The target is an ATPase from unclassified Betaproteobacteria, possibly a single domain of it.

Target sequence: MRRERGPYRYRRMQMLEGASDDAYRPGVKPRGAVHCTGCGAVFRKGRWIWAAAPAGAEKRRCPACLRIAEGSPAGYISMTGAFFSAHRDEVLGRVRHCEQREKTTHPLERIMAIDAAKGGVLVTTTSVHLARRIAHALESSFKGALSLSYNHQDNLLRVRWSRAAD

Starting nanobody, numbered sequentially along the chain: EVQLLESGGGLVQPGGSLRLSCAASGRTSSIPFMAWFRQAPGKERELVSEISNNGYAFYADSVKGRFTISRDNSKNTLYLQMNSLKPEDTAVYYCNAVVIEPDSVYNYWGQGTLVTVSS

Folding the sequences together gives this model.
């Protein structure tokens, strides 16, 4: 299976096009169904779904499994602050709920890791969309200070969320 | 599908000001990020400034303190106020919109508006 180069590829993408390809998608779309060798998701009719793979489906890793294998997140969510420290399980429960909702119908929407970081945790995701959904869920449920930054060269979303004690 | 149309470019003397506008139309109900890029002759296109639908702004170091990005979500319009213009700011300025969907990120671009800073 051939991996597309991530940051280098989308620095070269046509900025004048009406849409951009994810750096972890093949340059040539499959002609038939694809079965992901990492997670079992199936590509059919232009999208990834949870389904049984049809006979003869091409086997390759999906974009999400490629990002996981290479340690190359599409989203980064920094979560800090005294409120977070005091309510860690509740806040992370809300974050994991976001993933559960999205992943049920969109197999590529996954949390990659929740790692300790200075002053809190860093959550990484395989998709920009999931990172944005998590950001909105944090703001909606817990308020706090929220900032979002999109990196056009790498097609990455960085989220910083913090909330002080009550 | 999002269509973007820039306006407000022109010729201005060094130290002058211009205000760029970008009208978005089509499927504009939720555009998480809008941005201004610029491309000078012989150079690669570069990010000038970006703003989220919540109002969080980013500025390239070369324009920080001189340029102000803003957006009016009710009119689906992006603005760039450019003050203290320098010859180095001469470029075609492009409006960008980022739409985020499951499994996909889409970038939409306008046709650009020329800004010339020359005495």
């Amino acid at each position: 299976m051939r991996r597309e180069r991530g940051p280098y590829r989308y620095r070269r993408m046509q900025m004048l096009e009406g849409a951009s390809d994810d750096a972890y998608r093949p340059g040539v779309k499959p002609r038939g169904a694809v079965h992901c060798t990492g997670c079992g998701a199936v590509f059919r009719k232009g999208r990834w779904i949870w389904a049984a793979a049809p006979a003869g489906a091409e086997k390759r890793r999906c974009p999400a499994c490629l990002r996981i294998a290479e340690g190359s997140p599409a989203g980064y969510i920094s979560m800090t602050g005294a409120f977070f420290s005091a309510h860690r399980d509740e806040v992370l429960g809300r974050v994991r709920h976001c993933e559960q909702r999205e992943k049920t119908t969109h197999p590529l929407e996954r949390i990659m890791a929740i790692d300790a970081a200075k002053g809190g945790v860093l959550v990484t995701t395989t998709s920009v969309h999931l990172a944005r959904r998590i950001a909105h869920a944090l703001e909606s449920s817990f308020k706090g200070a929220l900032s979002l930054s999109y990196n056009h060269q790498d097609n990455l979303l960085r989220v910083r969320w913090s909330r002080a004690a009550d | 599908e999002v269509q973007l149309l820039e306006s407000g470019g022109g010729l201005v003397q060094p130290g002058g000001s211009l205000r760029l506008s970008c009208a978005a139309s089509g499927r504009t109900s939720s555009i998480p990020f809008m941005a201004w890029f610029r491309q000078a002759p012989g150079k690669e296109r570069e990010l000038v400034s970006e703003i989220s639908n919540n109002g969080y702004a980013f500025y390239a170091d070369s324009v920080k303190g001189r340029f102000t990005i803003s957006r009016d979500n009710s009119k689906n319009t992006l603005y760039l106020q450019m003050n203290s213009l320098k010859p180095e700011d001469t470029a075609v300025y492009y409006c960008n919109a980022v739409v985020i969907e499951p499994d996909s990120v889409y970038n939409y671009w306008g046709q650009g508006t020329l800004v010339t800073v020359s005495s």

All structures and effects on binding described here are computed predictions, not measurements.

## Trial 1

The nanobody takes four substitutions: S to T at position 30, A to V at 35, N to D at 54 and D to P at 103. The first three residues only graze the target, while D103, in CDR3, lies against target L108 and uses its backbone to hydrogen-bond with R25 and E109.

The variant scores far below the starting design, which remains the working design. No reliable binding pose emerges. Proline lacks a backbone NH and may disrupt the loop's hydrogen bonding, but any of the four could be responsible.

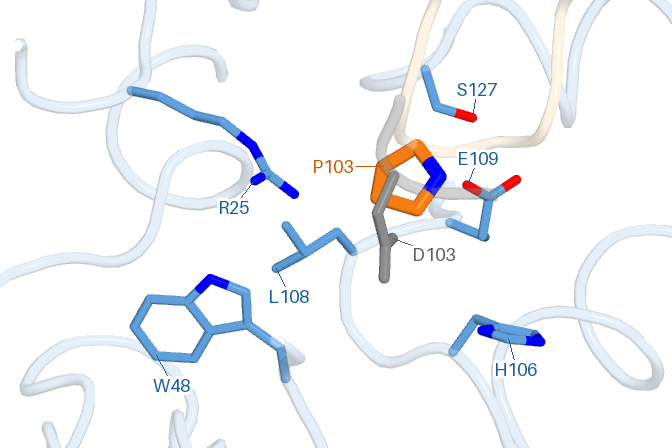
D to P at position 103 near target R25, L108 and E109, with the old side chain gray, the new one orange and target residues blue. The close-ups each come from a single predicted structure, whose polar contacts are dashed; the text follows the consensus of the predictions, so the two can differ.

## Trial 2

This trial changes P to S at position 32, N to D at 53, D to P at 103 and N to K at 107. P32 rests against target R132, which N53 just reaches. D103 holds its backbone bonds, and N107 brushes target Y150, H152 and N155.

The calculation strongly disfavors the set and cannot place the binder with confidence. Proline 103 is shared with trial 1, making it a suspect without isolating it.

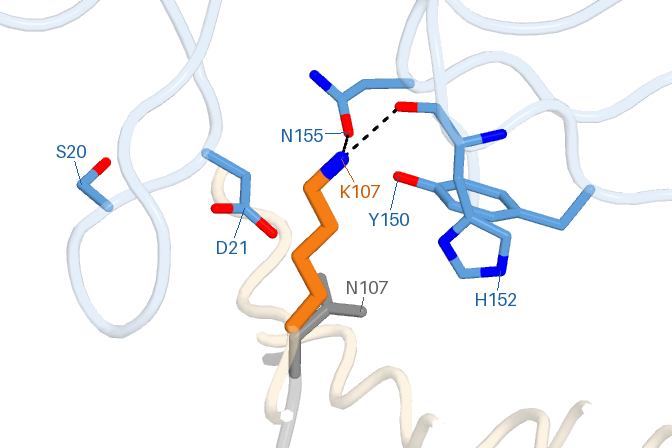
N to K at position 107, near target Y150, H152 and N155.

## Trial 3

The substitutions are F to L at position 33, D to R at 103, N to Q at 107 and Y to H at 108. F33, in CDR1, covers target L148, Y150 and L157, and D103 sits near the like-charged target E109. N107 makes only slight contact, and Y108 none that persists.

The result is far inferior by the score, with an uncertain pose. Leucine may cover the hydrophobic patch less fully, and arginine, though complementary to E109, could be repelled by target R25.

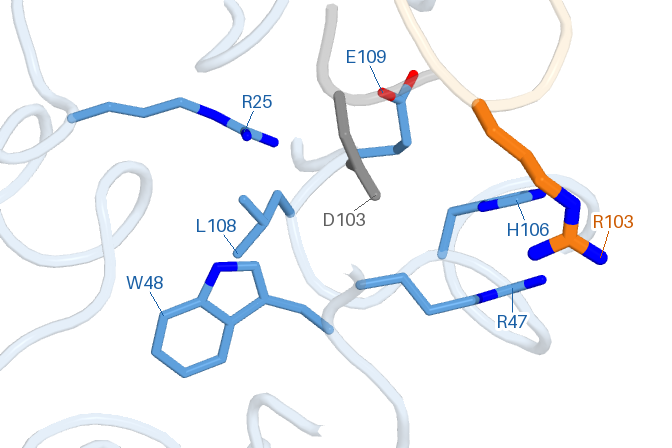
D to R at position 103, among target R25, R47, L108 and E109.

## Trial 4

CDR3 receives V to I at position 99, I to F at 100 and D to I at 103. V99 has no lasting contact, I100 leans on target V128 and H129, and D103 lies beside target R25, L108 and E109.

These changes are predicted to diminish binding sharply, and no dependable pose remains. Isoleucine may suit the charged surroundings of position 103 poorly, although the three effects cannot be separated.

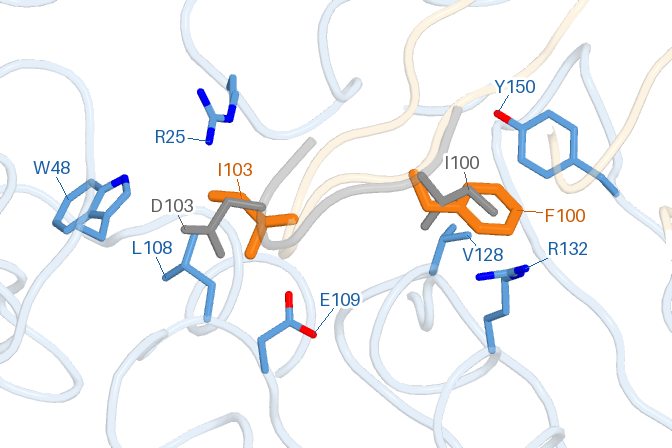
I to F at position 100 and D to I at 103, with target R25, E109, V128 and Y150.

## Trial 5

Also in CDR3 come E to N at position 101, P to N at 102, Y to Q at 106 and N to L at 107. Only P102 has substantial contacts, with target H106 and H129.

The variant falls far below the working design by the score, and its placement is unresolved. Losing the proline might loosen the loop, but the contacts identify no single cause.

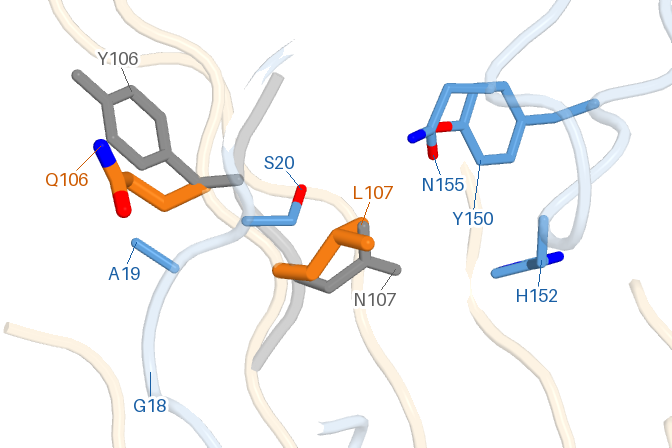
N to L at position 107 and Y to Q at 106, near target S20, Y150 and N155.

## Trial 6

One substitution is made in CDR2, Y to S at position 56. The tyrosine lies along target L146 and S147 and hydrogen-bonds to the L146 backbone.

Serine is favored by the calculation and enters the working design. It keeps contact with S147 and bonds to the backbone of L148 instead. A short hydroxyl side chain probably fits closer to this target strand than a bulky ring does.

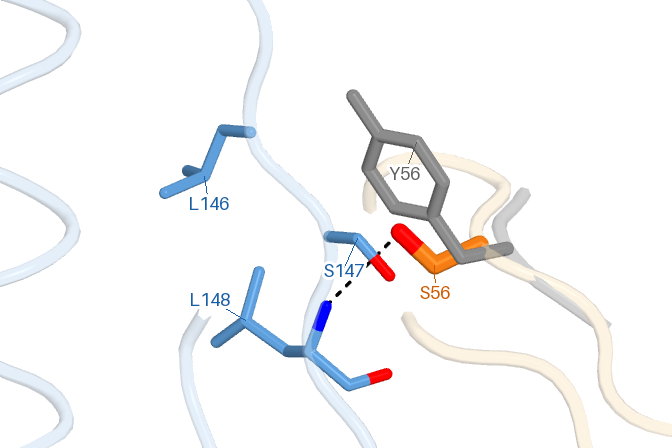
Y to S at position 56, beside target L146, S147 and L148.

## Trial 7

Here the changes are P to G at position 32, F to Y at 33, E to D at 50 and V to H at 105. P32 meets target R132, and F33 spans L148 through Y150 plus L157. E50 hydrogen-bonds to the target's Y150 backbone, while V105 touches V128 and Y150.

The combination is predicted to destabilize the complex severely, leaving no trustworthy pose. Aspartate may be too short for the backbone bond, and the changes at 33 and 105 bring polar groups onto a largely hydrophobic surface.

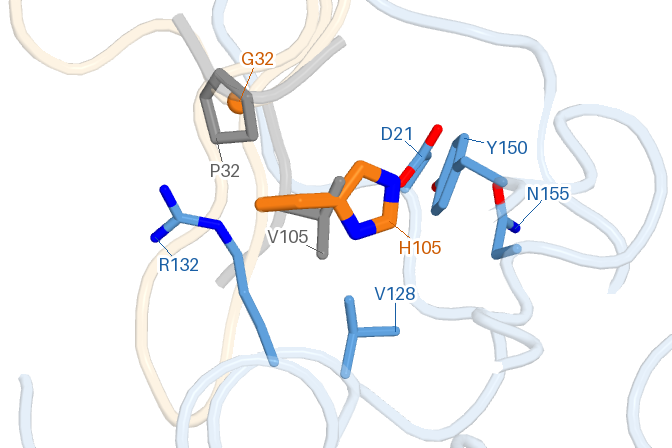
V to H at position 105 and P to G at 32, with target V128, R132 and Y150.

## Trial 8

This trial introduces P to Y at position 102, D to S at 103, S to E at 104 and V to I at 105. In order, the old residues contact target H106 and H129, L108 and E109, R25 through a hydrogen bond, and V128 and Y150.

By the score the variant is much inferior, and no convincing pose is found. Rewriting four consecutive residues may reshape the CDR3 tip, so little can be concluded about each.

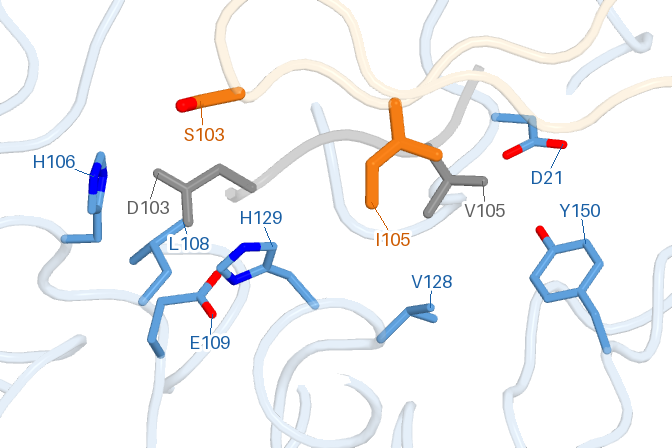
D to S at position 103 and V to I at 105, near target L108, E109, V128 and Y150.

## Trial 9

The only substitution is N to G at position 54, a CDR2 residue in glancing contact with target E139, L146 and L148.

Glycine is heavily disfavored, and the binder no longer settles into a reliable pose. Such light contacts do not explain the loss; added flexibility in CDR2 is one possibility.

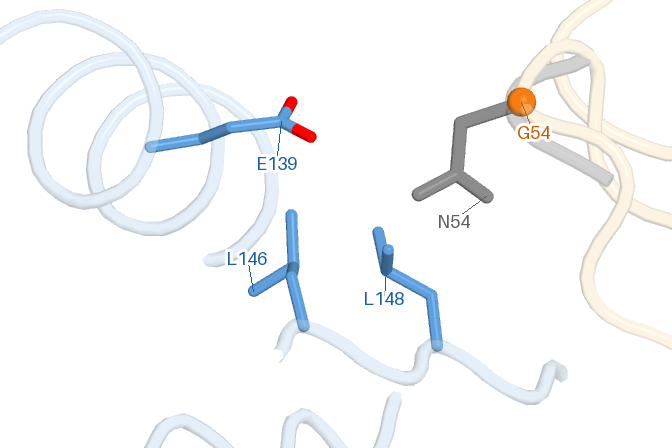
N to G at position 54, near target E139, L146 and L148.

## Trial 10

The binder takes P to H at position 32, N to Y at 53, E to D at 101 and V to F at 105. P32 and, more faintly, N53 touch target R132. E101 skims target H129, and V105 sits against V128 and Y150.

This set scores far below the working design and yields no credible pose. Three larger, aromatic side chains may crowd the interface.

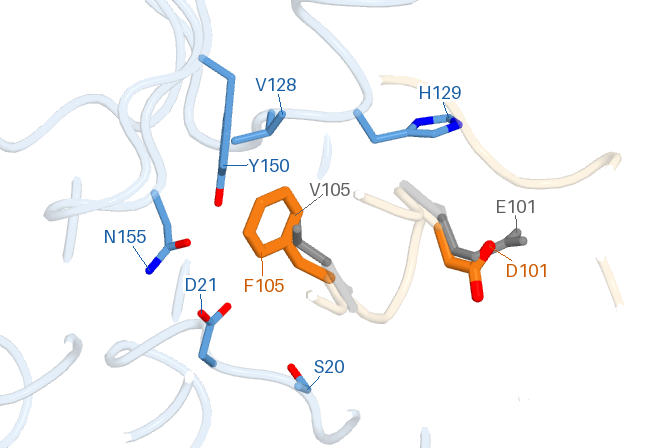
V to F at position 105 and E to D at 101, with target V128, H129 and Y150.

## Trial 11

The substitutions are N to D at position 53, I to F at 100, D to E at 103 and S to E at 104. N53 scarcely reaches target R132, and I100 contacts V128 and H129. D103 lies by target L108 and E109, and S104 hydrogen-bonds to R25.

Together they are predicted to boost binding greatly, and all four join the working design. In an adjusted pose, D53 forms a salt bridge with target R132 and a hydrogen bond with H136. F100 keeps the old contacts and adds R132, Y150 and L157. E103 reaches target R47 and W48, bonding to the W48 backbone and, through its own backbone, to R25. E104 pairs with target K29. Elsewhere, binder E50 gains a hydrogen bond to target H152 as N96 loses one.

The likely gain comes from matching acids to a basic surface and filling a hydrophobic site more completely, though no substitution is isolated. D53, F100 and E104 each appeared earlier in disfavored sets, so a poor group result need not condemn every member.

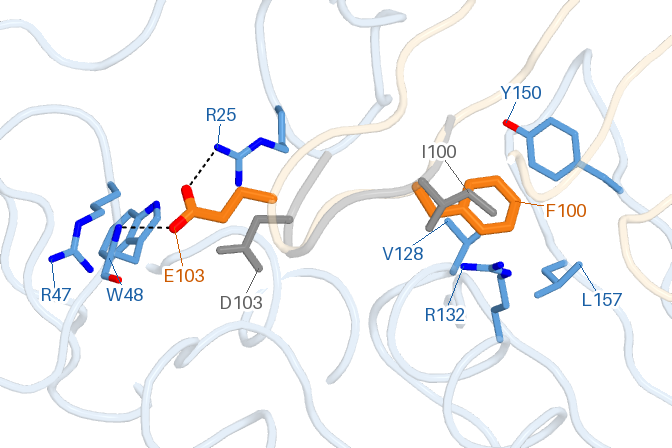
D to E at position 103 and I to F at 100, with target R25, W48, R132 and Y150.

## Trial 12

This trial combines N to W at position 54, S to V at 56 and V to Y at 98. N54 now hydrogen-bonds to the target backbone at L146, as S56 does at L148, and V98 touches Y150.

The variant is far inferior by the score. The binder repositions, with W54 against target H136, L146 and L148, V56 making no lasting contact, and Y98 still on Y150. Both backbone bonds vanish, as do the bonds from D53 to target H136 and from E103 to R25. Hydrophobic bulk seems a poor substitute for polar contacts along this strand.

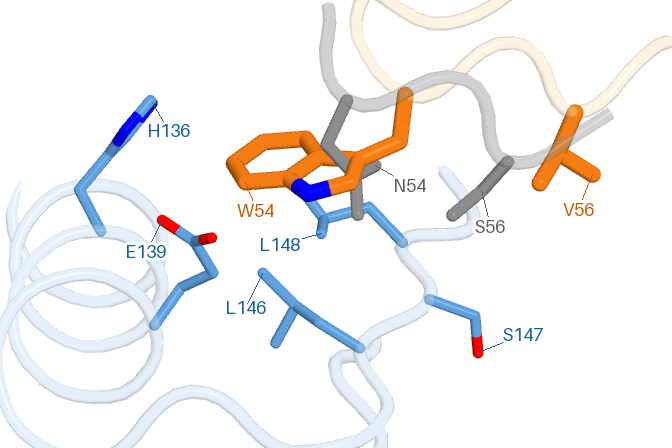
N to W at position 54 and S to V at 56, beside target H136, L146 and L148.

## Trial 13

A single substitution, D to Q at position 53, replaces the residue that pairs with target R132 and hydrogen-bonds to H136.

Glutamine is predicted to destabilize the complex greatly, and the pose becomes uncertain. Being neutral and longer, it cannot reproduce the salt bridge, which suggests that a short acid matters here.

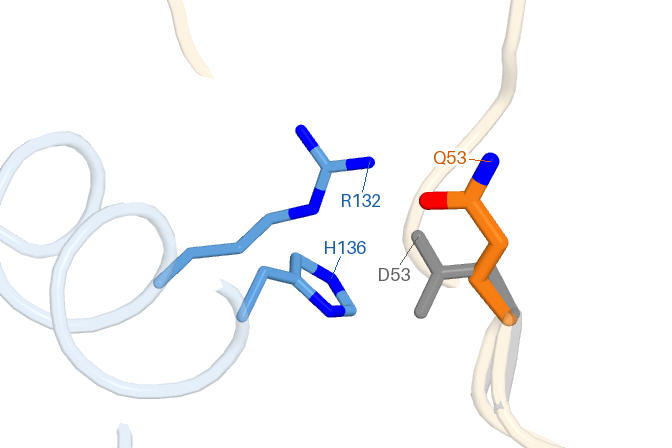
D to Q at position 53, facing target R132 and H136.

## Trial 14

The change is P to R at position 102, where the binder's proline nestles against target H106, E109 and H129.

The calculation strongly disfavors arginine. It retains those contacts and adds a salt bridge with target E102 and a hydrogen bond with H106, but the binder moves and its E103 loses target R47. The contacts alone hardly explain the result; proline's rigidity may be worth more than the added bonds.

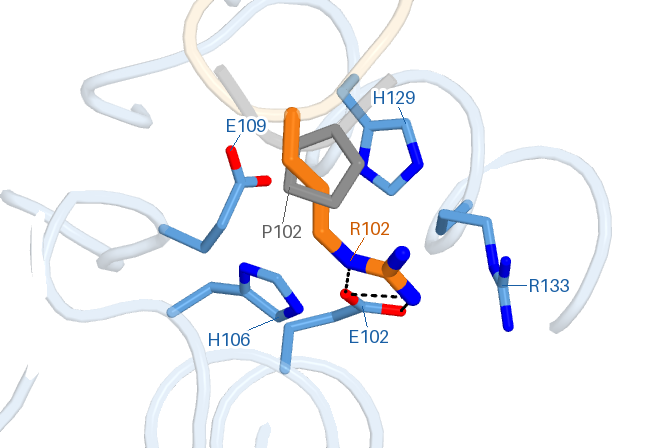
P to R at position 102, with target E102, H106, E109 and H129.

## Trial 15

Three substitutions come together: P to D at position 32, V to I at 105 and N to K at 107. P32 rests on target R132. V105 now only brushes target S20, V128 and their neighbors, and N107 lightly touches L16 through G18 and H152.

The variant scores above the working design and replaces it. With some movement of the binder, D32 forms a salt bridge to target R132. I105 contacts V128 and N155 and bonds through its backbone to S20. K107 extends along target S20 and Y150, hydrogen-bonding to N155 and the H152 backbone. A further charge pair and longer side chains plausibly outweigh two lost hydrogen bonds, from binder S30 to R132 and D53 to H136, but individual shares are unknown.

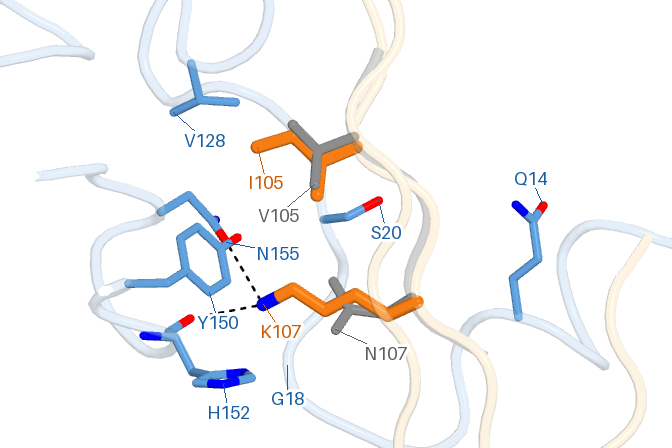
N to K at position 107 and V to I at 105, with target S20, V128, H152 and N155.

## Trial 16

The substitutions are D to E at position 32, F to W at 33, E to R at 50 and S to F at 56. D32 pairs with target R132. The other three line the target strand from S147 to Y150, with E50 also bonding to H152.

Binding is predicted to diminish steeply, and no pose is dependable. Every side chain grows and one reverses charge, probably disturbing a close fit.

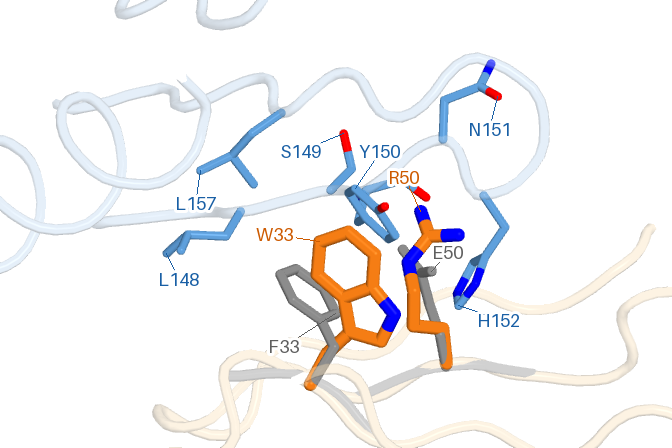
F to W at position 33 and E to R at 50, along target L148, Y150 and H152.

## Trial 17

F to I at position 100 restores the starting residue. The phenylalanine contacts target V128, H129, R132, Y150 and L157.

The reversion scores far below the working design. Isoleucine keeps only R132, and as the binder shifts, its F33, L47 and N54 also lose contacts. This isolated change suggests that the ring anchors the surrounding interface.

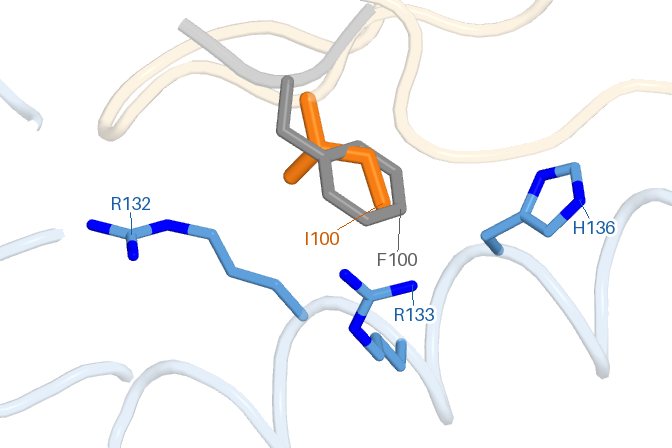
F to I at position 100, near target R132, R133 and H136.

## Trial 18

This trial makes S to T at position 56, Y to R at 106 and Y to S at 108. S56 bonds to the target's L148 backbone. Both tyrosines lie against target Y10, and Y108 also hydrogen-bonds to it.

The set is markedly disfavored, without a reliable pose, and the working design stands. Losing both rings at Y10 or crowding the strand with threonine's methyl group could be responsible.

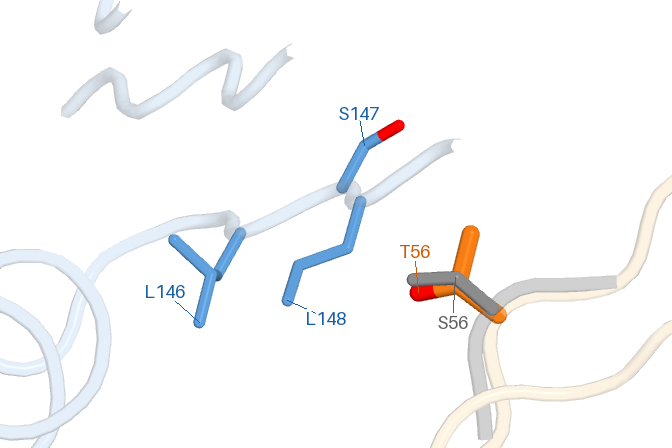
S to T at position 56, beside target L146, S147 and L148.

## What the target wants

The best design carries the substitutions from trials 6, 11 and 15. It scores far above the start, with a confidently predicted interface.

Final sequence: EVQLLESGGGLVQPGGSLRLSCAASGRTSSIDFMAWFRQAPGKERELVSEISDNGSAFYADSVKGRFTISRDNSKNTLYLQMNSLKPEDTAVYYCNAVVFEPEEIYKYWGQGTLVTVSS

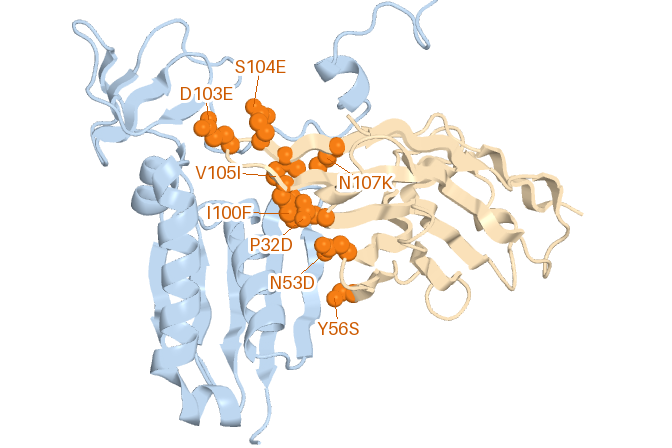
The final complex, with the target pale blue, the binder pale orange and side chains that differ from the start as orange spheres.

The predictions favor a hydrophobic center, with binder F33 and F100 on target Y150 and L157, and I105 on V128. Around it they favor acids facing the target's basic residues: D32 and D53 at R132, and E103 and E104 near R25, K29 and R47. Along the target strand from L146 to Y150, the binder's polar N54, S56 and E50 bond to the backbone. Binder P102 appears to brace CDR3, K107 reaches target H152 and N155, and Y106 and Y108 meet target Y10.

Single substitutions give the firmest support, favoring D53, N54, S56, F100 and P102 over the alternatives tested alone; other preferences rest on grouped changes. The predictions argue against bulky residues at 56, glycine at 54, removing the acid at 53 or the ring at 100, and trading the proline at 102 for arginine, even when that adds a salt bridge.